# Mutations in a minibinder against a Bacillaceae glycoside hydrolase

The target is a glycoside hydrolase family protein from Bacillaceae.

Target sequence: MTYDEHNPRTKPGSTASVDWTEATIRYALKQEVPPSKILLVIAGYGWDWDTAAGKAKYSSYEELMGQKTKYKAKVQWDSRSQTPHFDYVDEEQHSHQVWFENSDSLRFKLDLVEKYNLRGIGIWRLGLEDPMYWTTIPEKIKVKK

Starting binder: GPKVVVLSSFMSEEEIRRRLEKYKEILEKQGMIVRLEKEENYFVLLVRSKDGEKEFDIIVPLN

Backbone model:
């Protein structure tokens, strides 16, 4: 499992940074797991941390985009983790940090699949993900002939 | 090609099919040739490009 690097028990942060994800792959390869038996599992969801309340809400991409639109937030890119995030303040004046996965962060994970010649990806789970995953995957996948 | 396995915990077979039909539409708008097939223990979208340069499967295991 290569997601939940940051979760409700941690401070806000990326769902699965590229470096953390790559380290997980390399560990499996060091244990002699064949690349052809490795699926890189990717989150389709994200976390909405209410930092004032000290709580995080498990959320679908669609739910998070709803919050982004409602509070007129702007998606930011964390270049260290290659992960999208945004902030907003709710009606109770609580500050929120939202960290999630989208089609852009997926591109970096697909690059790892190619780099290590992995079997493919897994996605947790159907219906939570950025619909643009389904545009991005065909763009990044190459047939080996 | 690579496998794309999409987990479907907490979803009925009908919900899975409806979502996969939407994915099929998205992929077809990208110019892909897509077939949705059901096997005993999973659904699969068989996806390929018209020029034959891309081919992959989207697999959704049944619970």
């Amino acid at each position: 499992m290569t997601y939940d690097e940051h979760n409700p028990r941690t401070k806000p942060g990326s769902t699965a940074s590229v470096d953390w994800t790559e380290a997980t792959i390399r560990y499996a390869l060091k244990q002699e797991v064949p690349p052809s038996k490795i699926l890189l599992v990717i989150a389709g969801y994200g976390w909405d941390w209410d930092t004032a309340a000290g709580k995080a809400k498990y959320s679908s991409y669609e739910e998070l985009m709803g919050q982004k639109t409602k509070y007129k937030a702007k998606v930011q890119w964390d270049s260290r983790s290659q992960t999208p995030h945004f902030d907003y303040v709710d009606e109770e004046q609580h500050s929120h940090q939202v960290w999630f996965e989208n089609s852009d962060s997926l591109r970096f994970k697909l690059d790892l699949v190619e780099k290590y010649n992995l079997r493919g990806i897994g996605i947790w789970r159907l219906g939570l993900e950025d619909p643009m995953y389904w545009t991005t995957i065909p763009e990044k996948i190459k047939v080996k002939k | 090609g690579p496998k794309v396995v999409v987990l479907s915990s907490f979803m009925s077979e009908e919900e899975i099919r409806r979502r996969l039909e939407k994915y099929k539409e998205i992929l077809e708008k990208q110019g892909m040739i897509v077939r949705l097939e059901k096997e005993e223990n999973y659904f699969v979208l068989l996806v390929r490009s018209k020029d034959g340069e891309k081919e992959f499967d989207i697999i959704v295991p049944l619970n």

All structures and binding changes here are computed predictions, not laboratory observations.

## Ile26Leu + Lys54Phe

The binder's helical Ile26 rests on target Trp134, while its loop residue Lys54 hydrogen-bonds to the backbone of target Pro138 and Glu139. Is this variant predicted to be the better binder?

Result: No, it is predicted to be worse than the start. Leu26 only grazes target Pro131, and Phe54 moves to target Lys142 and Val143. Losing either the tryptophan contact or the lysine's hydrogen bonds could be responsible.

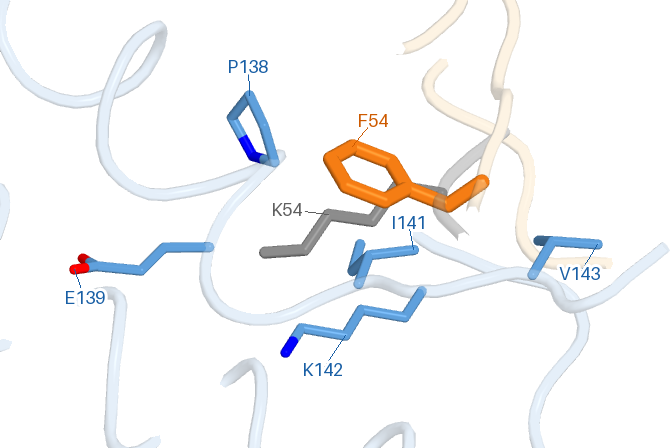
Lys54Phe, with the old side chain gray, the new one orange, and target residues including Pro138, Lys142 and Val143 blue. Here and below, any dashes link polar atoms that lie close in one sampled model; a bond that most other predictions lack is treated as absent in the text.

## Phe56Trp + Ile58Ser

On one binder strand, Phe56 meets target Ile137, Pro138 and Ile141, and Ile58 meets target Trp134. Should I expect these mutations to leave binding intact?

Result: No, expect a large change for the worse. The binder cannot be placed reliably. Enlarging one hydrophobic residue while making the other small and polar may spoil the fit.

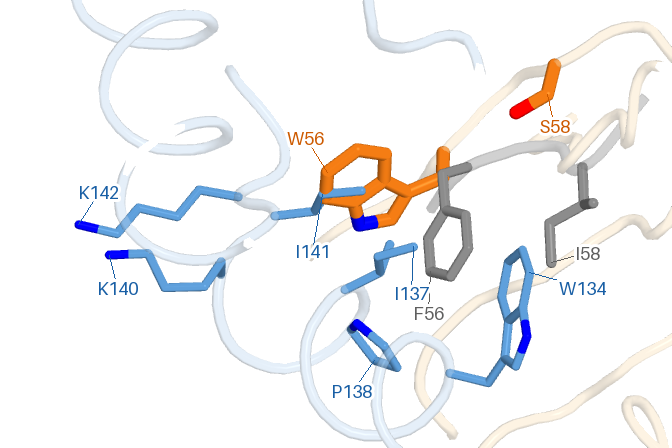
Phe56Trp + Ile58Ser laid onto the earlier pose, beside target Trp134, Ile137, Pro138 and Ile141.

## Leu7Met + Tyr23Val + Ile58Arg

Binder Leu7 touches target Trp124. Binder Tyr23 hydrogen-bonds to target Glu129 and, like Ile58, contacts target Trp134. Is this variant a weaker or stronger partner?

Result: Neither, by prediction. Met7 adds target Val41, while Val23 and Arg58 both stay on the target's Trp134. Extra packing may offset the lost hydrogen bond.

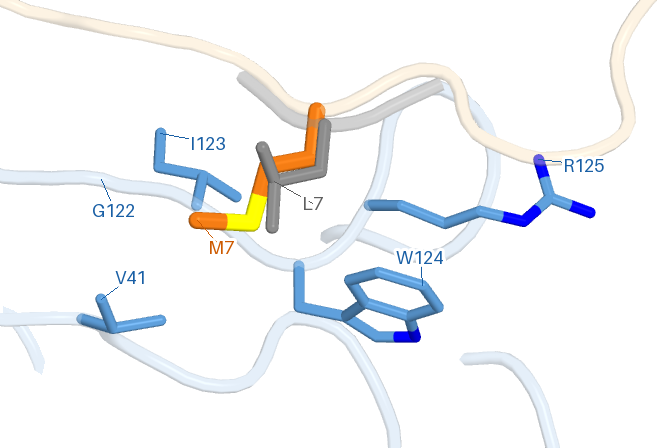
Leu7Met beside target Val41, Ile123 and Trp124.

## Tyr23Lys + Glu53Trp

Binder Tyr23 reaches from the helix to target Leu126, Glu129 and Trp134, and loop residue Glu53 pairs backbones with target Val143. Are these mutations likely to strengthen binding?

Result: No, the predicted effect is neutral. Lys23 forms a salt bridge with target Glu129, and Trp53 bonds to the backbone of target Lys144. The new interactions seem to stand in for the old.

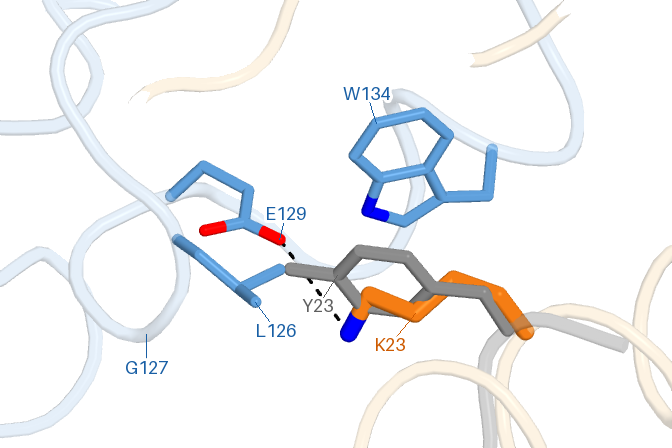
Tyr23Lys beside target Leu126, Glu129 and Trp134.

## Lys3Glu + Val4Phe + Ile16Lys

Binder Lys3 pairs backbones with target Arg119 and Ile121, Val4 sits against target Ile121, Trp134 and Ile137, and Ile16 touches target Leu126. Is this variant predicted to bind better?

Result: No, predicted worse. The pose shifts, Glu3 and Phe4 have no lasting contacts, and Lys16 lies near the like charge of target Arg125. Disrupted strand pairing is a plausible cause.

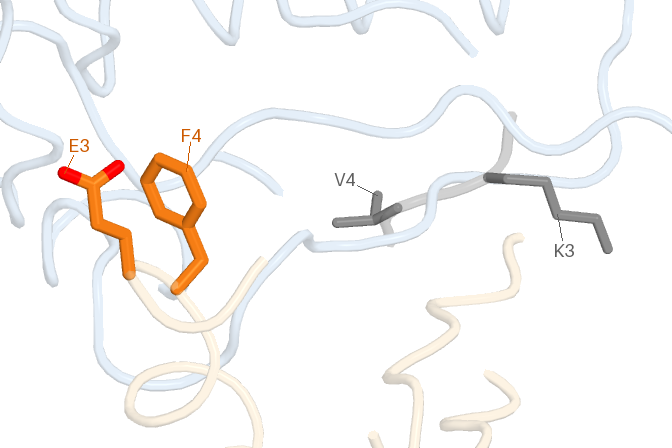
Val4Phe + Lys3Glu, with the old binder laid onto the new pose.

## Leu7Met + Ile26Tyr

Binder Leu7 lies against target Trp124, and Ile26 against target Trp134. Should I expect binding to change?

Result: No, expect it to stay about the same. Met7 again reaches target Val41, and Tyr26 spreads over target Pro131, Trp134 and Thr135. Both apparently fit, but the broader contact brings no predicted gain.

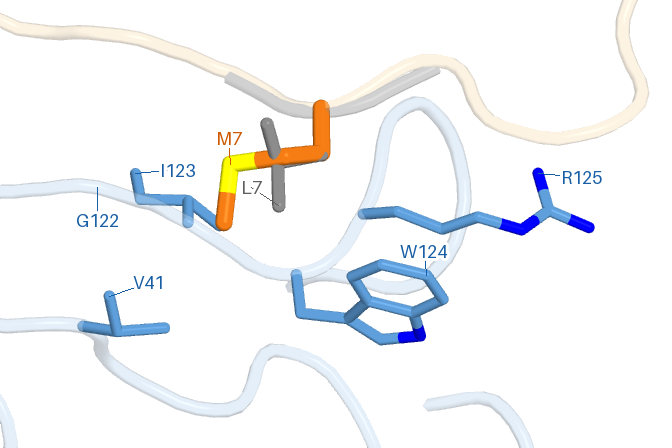
Leu7Met among target Val41, Gly122, Ile123 and Trp124.

## Arg19Trp + Ile58Tyr

The binder's helical Arg19 touches target Leu126, and Ile58 touches target Trp134. Do aromatic replacements make a weaker or stronger partner?

Result: Weaker, the prediction suggests. Trp19 adds target Gly127 and Tyr58 bonds to the backbone of target Trp134, but the pose shifts and binder Lys3 loses its backbone pairing with target Arg119. The bulky rings may displace the binder.

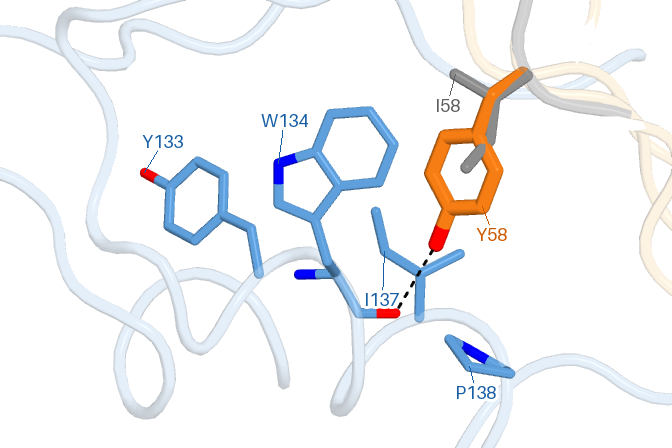
Ile58Tyr beside target Tyr133, Trp134 and Ile137.

## Val4Ile + Tyr23Glu + Glu55Asp

Binder Val4 contacts target Ile121, Trp134 and Ile137, Tyr23 bonds to target Glu129, and Glu55 touches target Val143. Is this combination likely to strengthen binding?

Result: No, it is predicted to weaken it. Binder Ile4 and Val6 lose target Trp134. Glu23 hydrogen-bonds to that tryptophan but sits near target Glu129, so charge repulsion may compound the lost packing.

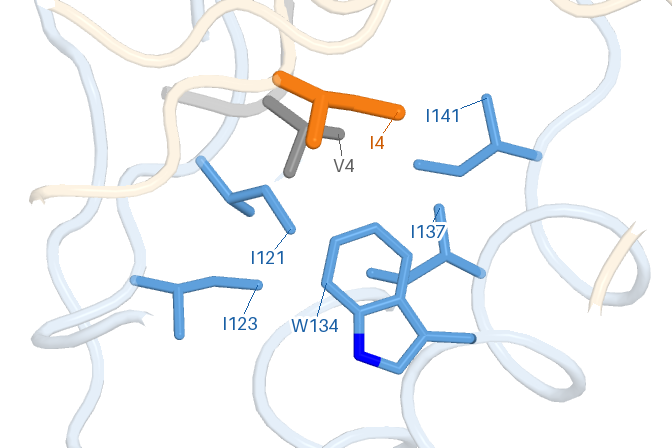
Val4Ile beside target Ile121, Trp134 and Ile137.

## Glu21Arg + Glu39Arg

Neither Glu21, in the binder's helix, nor Glu39, in its second strand, consistently touches the target. Is the charge-reversed variant predicted to be the better binder?

Result: Yes, predicted better, and it replaces the start as the running best. Neither arginine makes a steady contact, yet the binder's first strand slips by one residue: Val4 takes over backbone pairing with target Ile121 from Lys3, and Val5 now lies against target Ile121 and Ile123. The contacts do not explain how these mutations favor that shift.

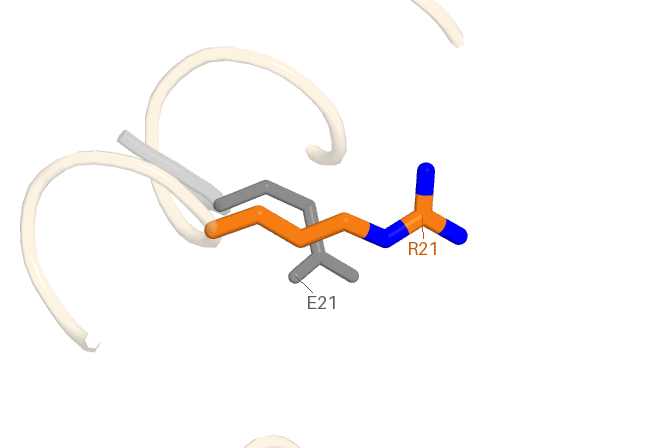
Glu21Arg, with no target residue near enough to draw.

## Val5Gln + Glu55Phe

Binder Val5 now nestles among target Ile121, Ile123, Trp134 and Ile137, while Glu55 skims target Ile141 and Val143. Should I expect these mutations to leave binding intact?

Result: No, expect a change for the worse. The binder adopts a different pose, with Gln5 disengaged and Phe55 just brushing target Arg119. A polar amide probably suits the valine's hydrophobic site poorly.

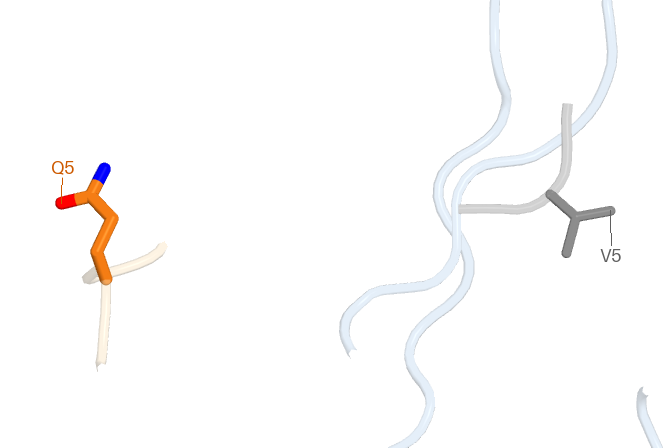
Val5Gln, with the old binder laid onto the new pose.

## Glu53Asn + Glu55Leu

Binder Glu53 pairs backbones with target Val143, and Glu55 makes only glancing contact nearby. Is this variant a weaker or stronger partner?

Result: Apparently neither, as modelled. Leu55 settles on target Ile141 while Asn53 loses the backbone bond, possibly an even trade.

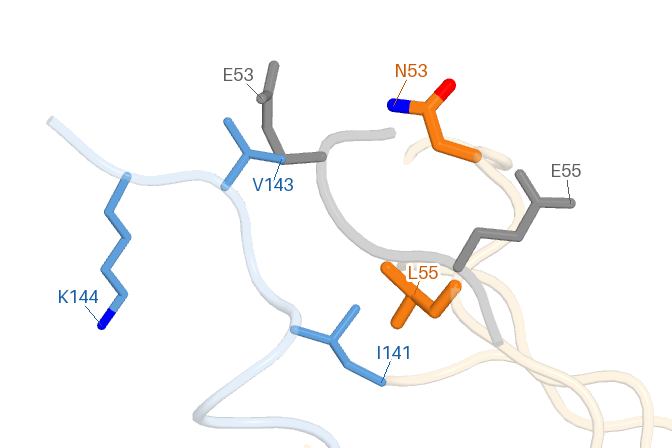
Glu53Asn + Glu55Leu near target Ile141, Val143 and Lys144.

## Met11Gly + Arg19Asn

Binder Met11, in a loop, and Arg19, in the helix, both touch target Leu126. Is shortening them likely to strengthen binding?

Result: Yes, predicted binding improves, and this becomes the running best. Asn19 keeps its contact, while Gly11 has none that lasts. The contacts offer no explanation, though glycine might let the loop bend more easily.

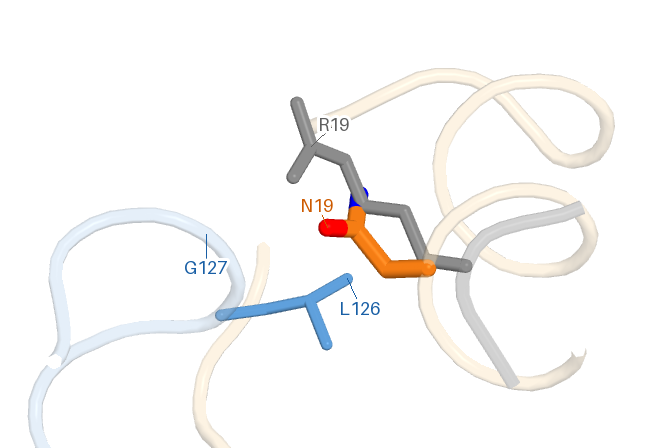
Arg19Asn beside target Leu126 and Gly127.

## Lys3Arg + Ser8Asp

Binder Lys3 now scarcely reaches target Arg119, and Ser8 pairs backbones with target Ile123 and Leu126. Is this variant predicted to bind better?

Result: No, predicted comparable. Arg3 gains a salt bridge with target Glu114 and hydrogen bonds to target Asn117 and Leu118, while Asp8 keeps the pairing. The new polar bonds may only repay the cost of shedding water.

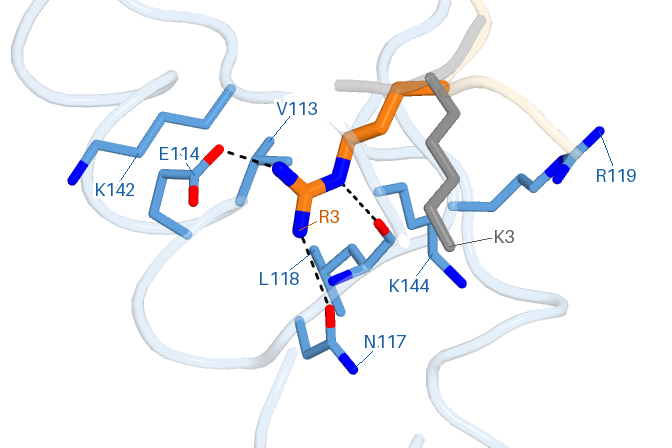
Lys3Arg among target Glu114, Asn117, Leu118 and Arg119.

## Val4Arg + Gln30Asn + Ile58Val

Binder Val4 pairs backbones with target Arg119 and Ile121, helical Gln30 touches target Thr135, and Ile58 touches target Trp134. Should I expect binding to change?

Result: Yes, expect a change for the better, making this the running best. Arg4 keeps the pairing despite the like charge of target Arg119, Val58 keeps its contact, and Asn30 hydrogen-bonds to target Thr135. That bond may help, but no mutation is tested alone.

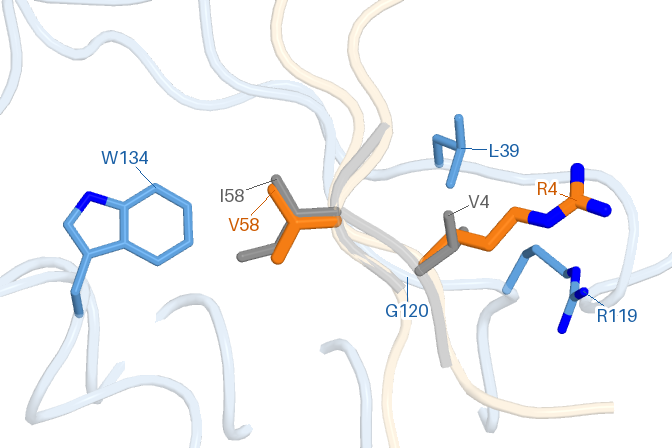
Val4Arg + Ile58Val with target Leu39, Arg119 and Trp134.

## Leu7Tyr + Glu55Gln

Since the strand slipped, binder Leu7 faces target Ile123, Leu126 and Trp134. Glu55 still skims target Ile141 and Val143. Is this variant a weaker or stronger partner?

Result: Far weaker, by prediction. Tyr7 hydrogen-bonds to target Glu129, but binder Ser8 loses its backbone bond to target Leu126. Gln55 remains peripheral, so the likelier cause is a large, polar-tipped ring crowding a hydrophobic site.

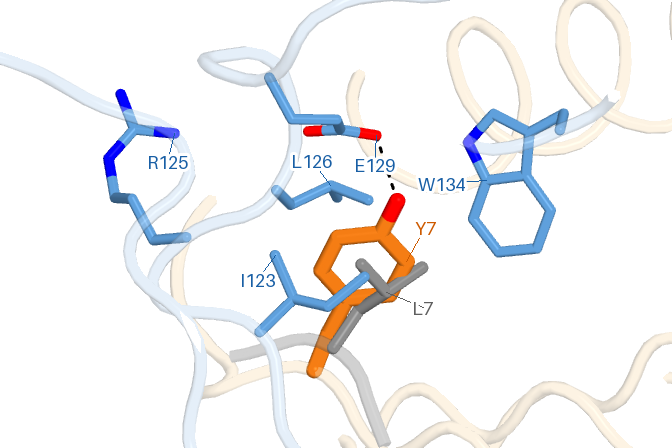
Leu7Tyr among target Ile123, Leu126, Glu129 and Trp134.

## Tyr23Ile + Lys54Tyr + Val58Ile

Binder Tyr23 hydrogen-bonds to target Gly127 and Glu129, Lys54 bonds to the backbone of target Pro138, and Val58 touches target Trp134. Are these mutations likely to strengthen binding?

Result: No, they are expected to weaken it. Ile23 and Ile58 touch only target Trp134, and Tyr54 moves to target Lys142 and Val143. The lost hydrogen bonds probably matter.

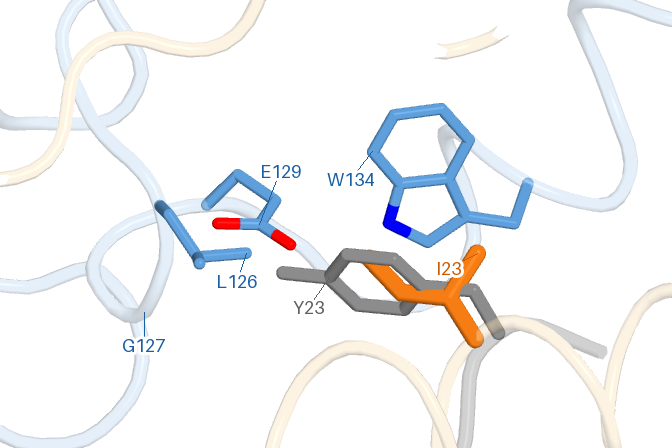
Tyr23Ile beside target Gly127, Glu129 and Trp134.

## Arg4Trp + Ser8Asn + Lys54Glu

Binder Arg4 and Ser8 both pair with the target's backbone, while Lys54 holds target Pro138. Is this variant predicted to be the better binder?

Result: No, predicted worse. Trp4 and Asn8 preserve the pairing, but Glu54 leaves the proline for a salt bridge with target Lys142, and binder Asn30 loses its bond to target Thr135. The salt bridge seems insufficient compensation.

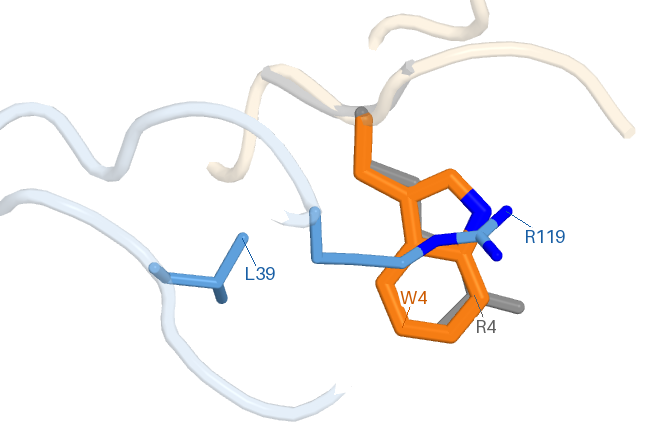
Arg4Trp beside target Leu39 and Arg119.

## Which design ranks best, and what does this target want?

The best design combines Glu21Arg + Glu39Arg, Met11Gly + Arg19Asn and Val4Arg + Gln30Asn + Ile58Val. It is predicted to bind far better than the start, with a confidently modelled interface.

Final binder: GPKRVVLSSFGSEEEIRRNLRKYKEILEKNGMIVRLEKRENYFVLLVRSKDGEKEFDVIVPLN

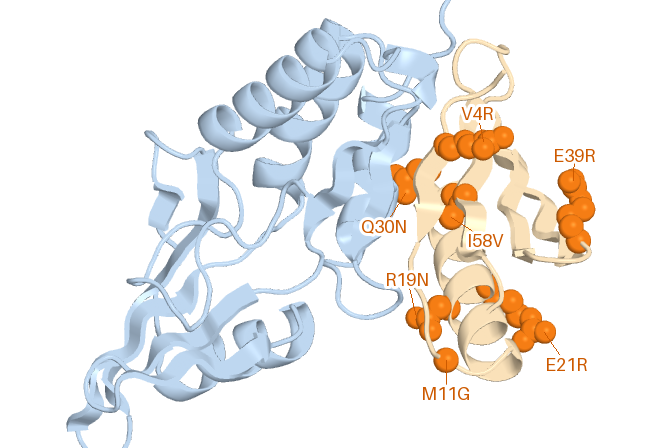
The final complex, with the target pale blue, the binder pale orange and side chains that differ from the start as orange spheres.

The predictions favor a binder strand that pairs with the target's backbone between Arg119 and Leu126 through binder positions 4, 6 and 8. Between these, Val5 and Leu7 point into the hydrophobic patch around target Ile123 and Trp134. Modest aliphatic side chains seem best there, and variants with Gln5 or Tyr7 fare worse.

Around that strand, the favored binder has Tyr23 bonding to target Glu129, Asn30 bonding to target Thr135, and hydrophobic Phe56 and Val58 covering the target helix from Trp134 to Pro138. Lys54 appears worth keeping for its bond to target Pro138, since every variant replacing it ranks lower. The predictions also discourage an acid at binder position 23 and serine or tyrosine at 58, although mutations always come in groups, so each preference is an inference. Extra contacts alone do not reliably improve predicted binding, and mutations away from the interface can change how the whole strand sits.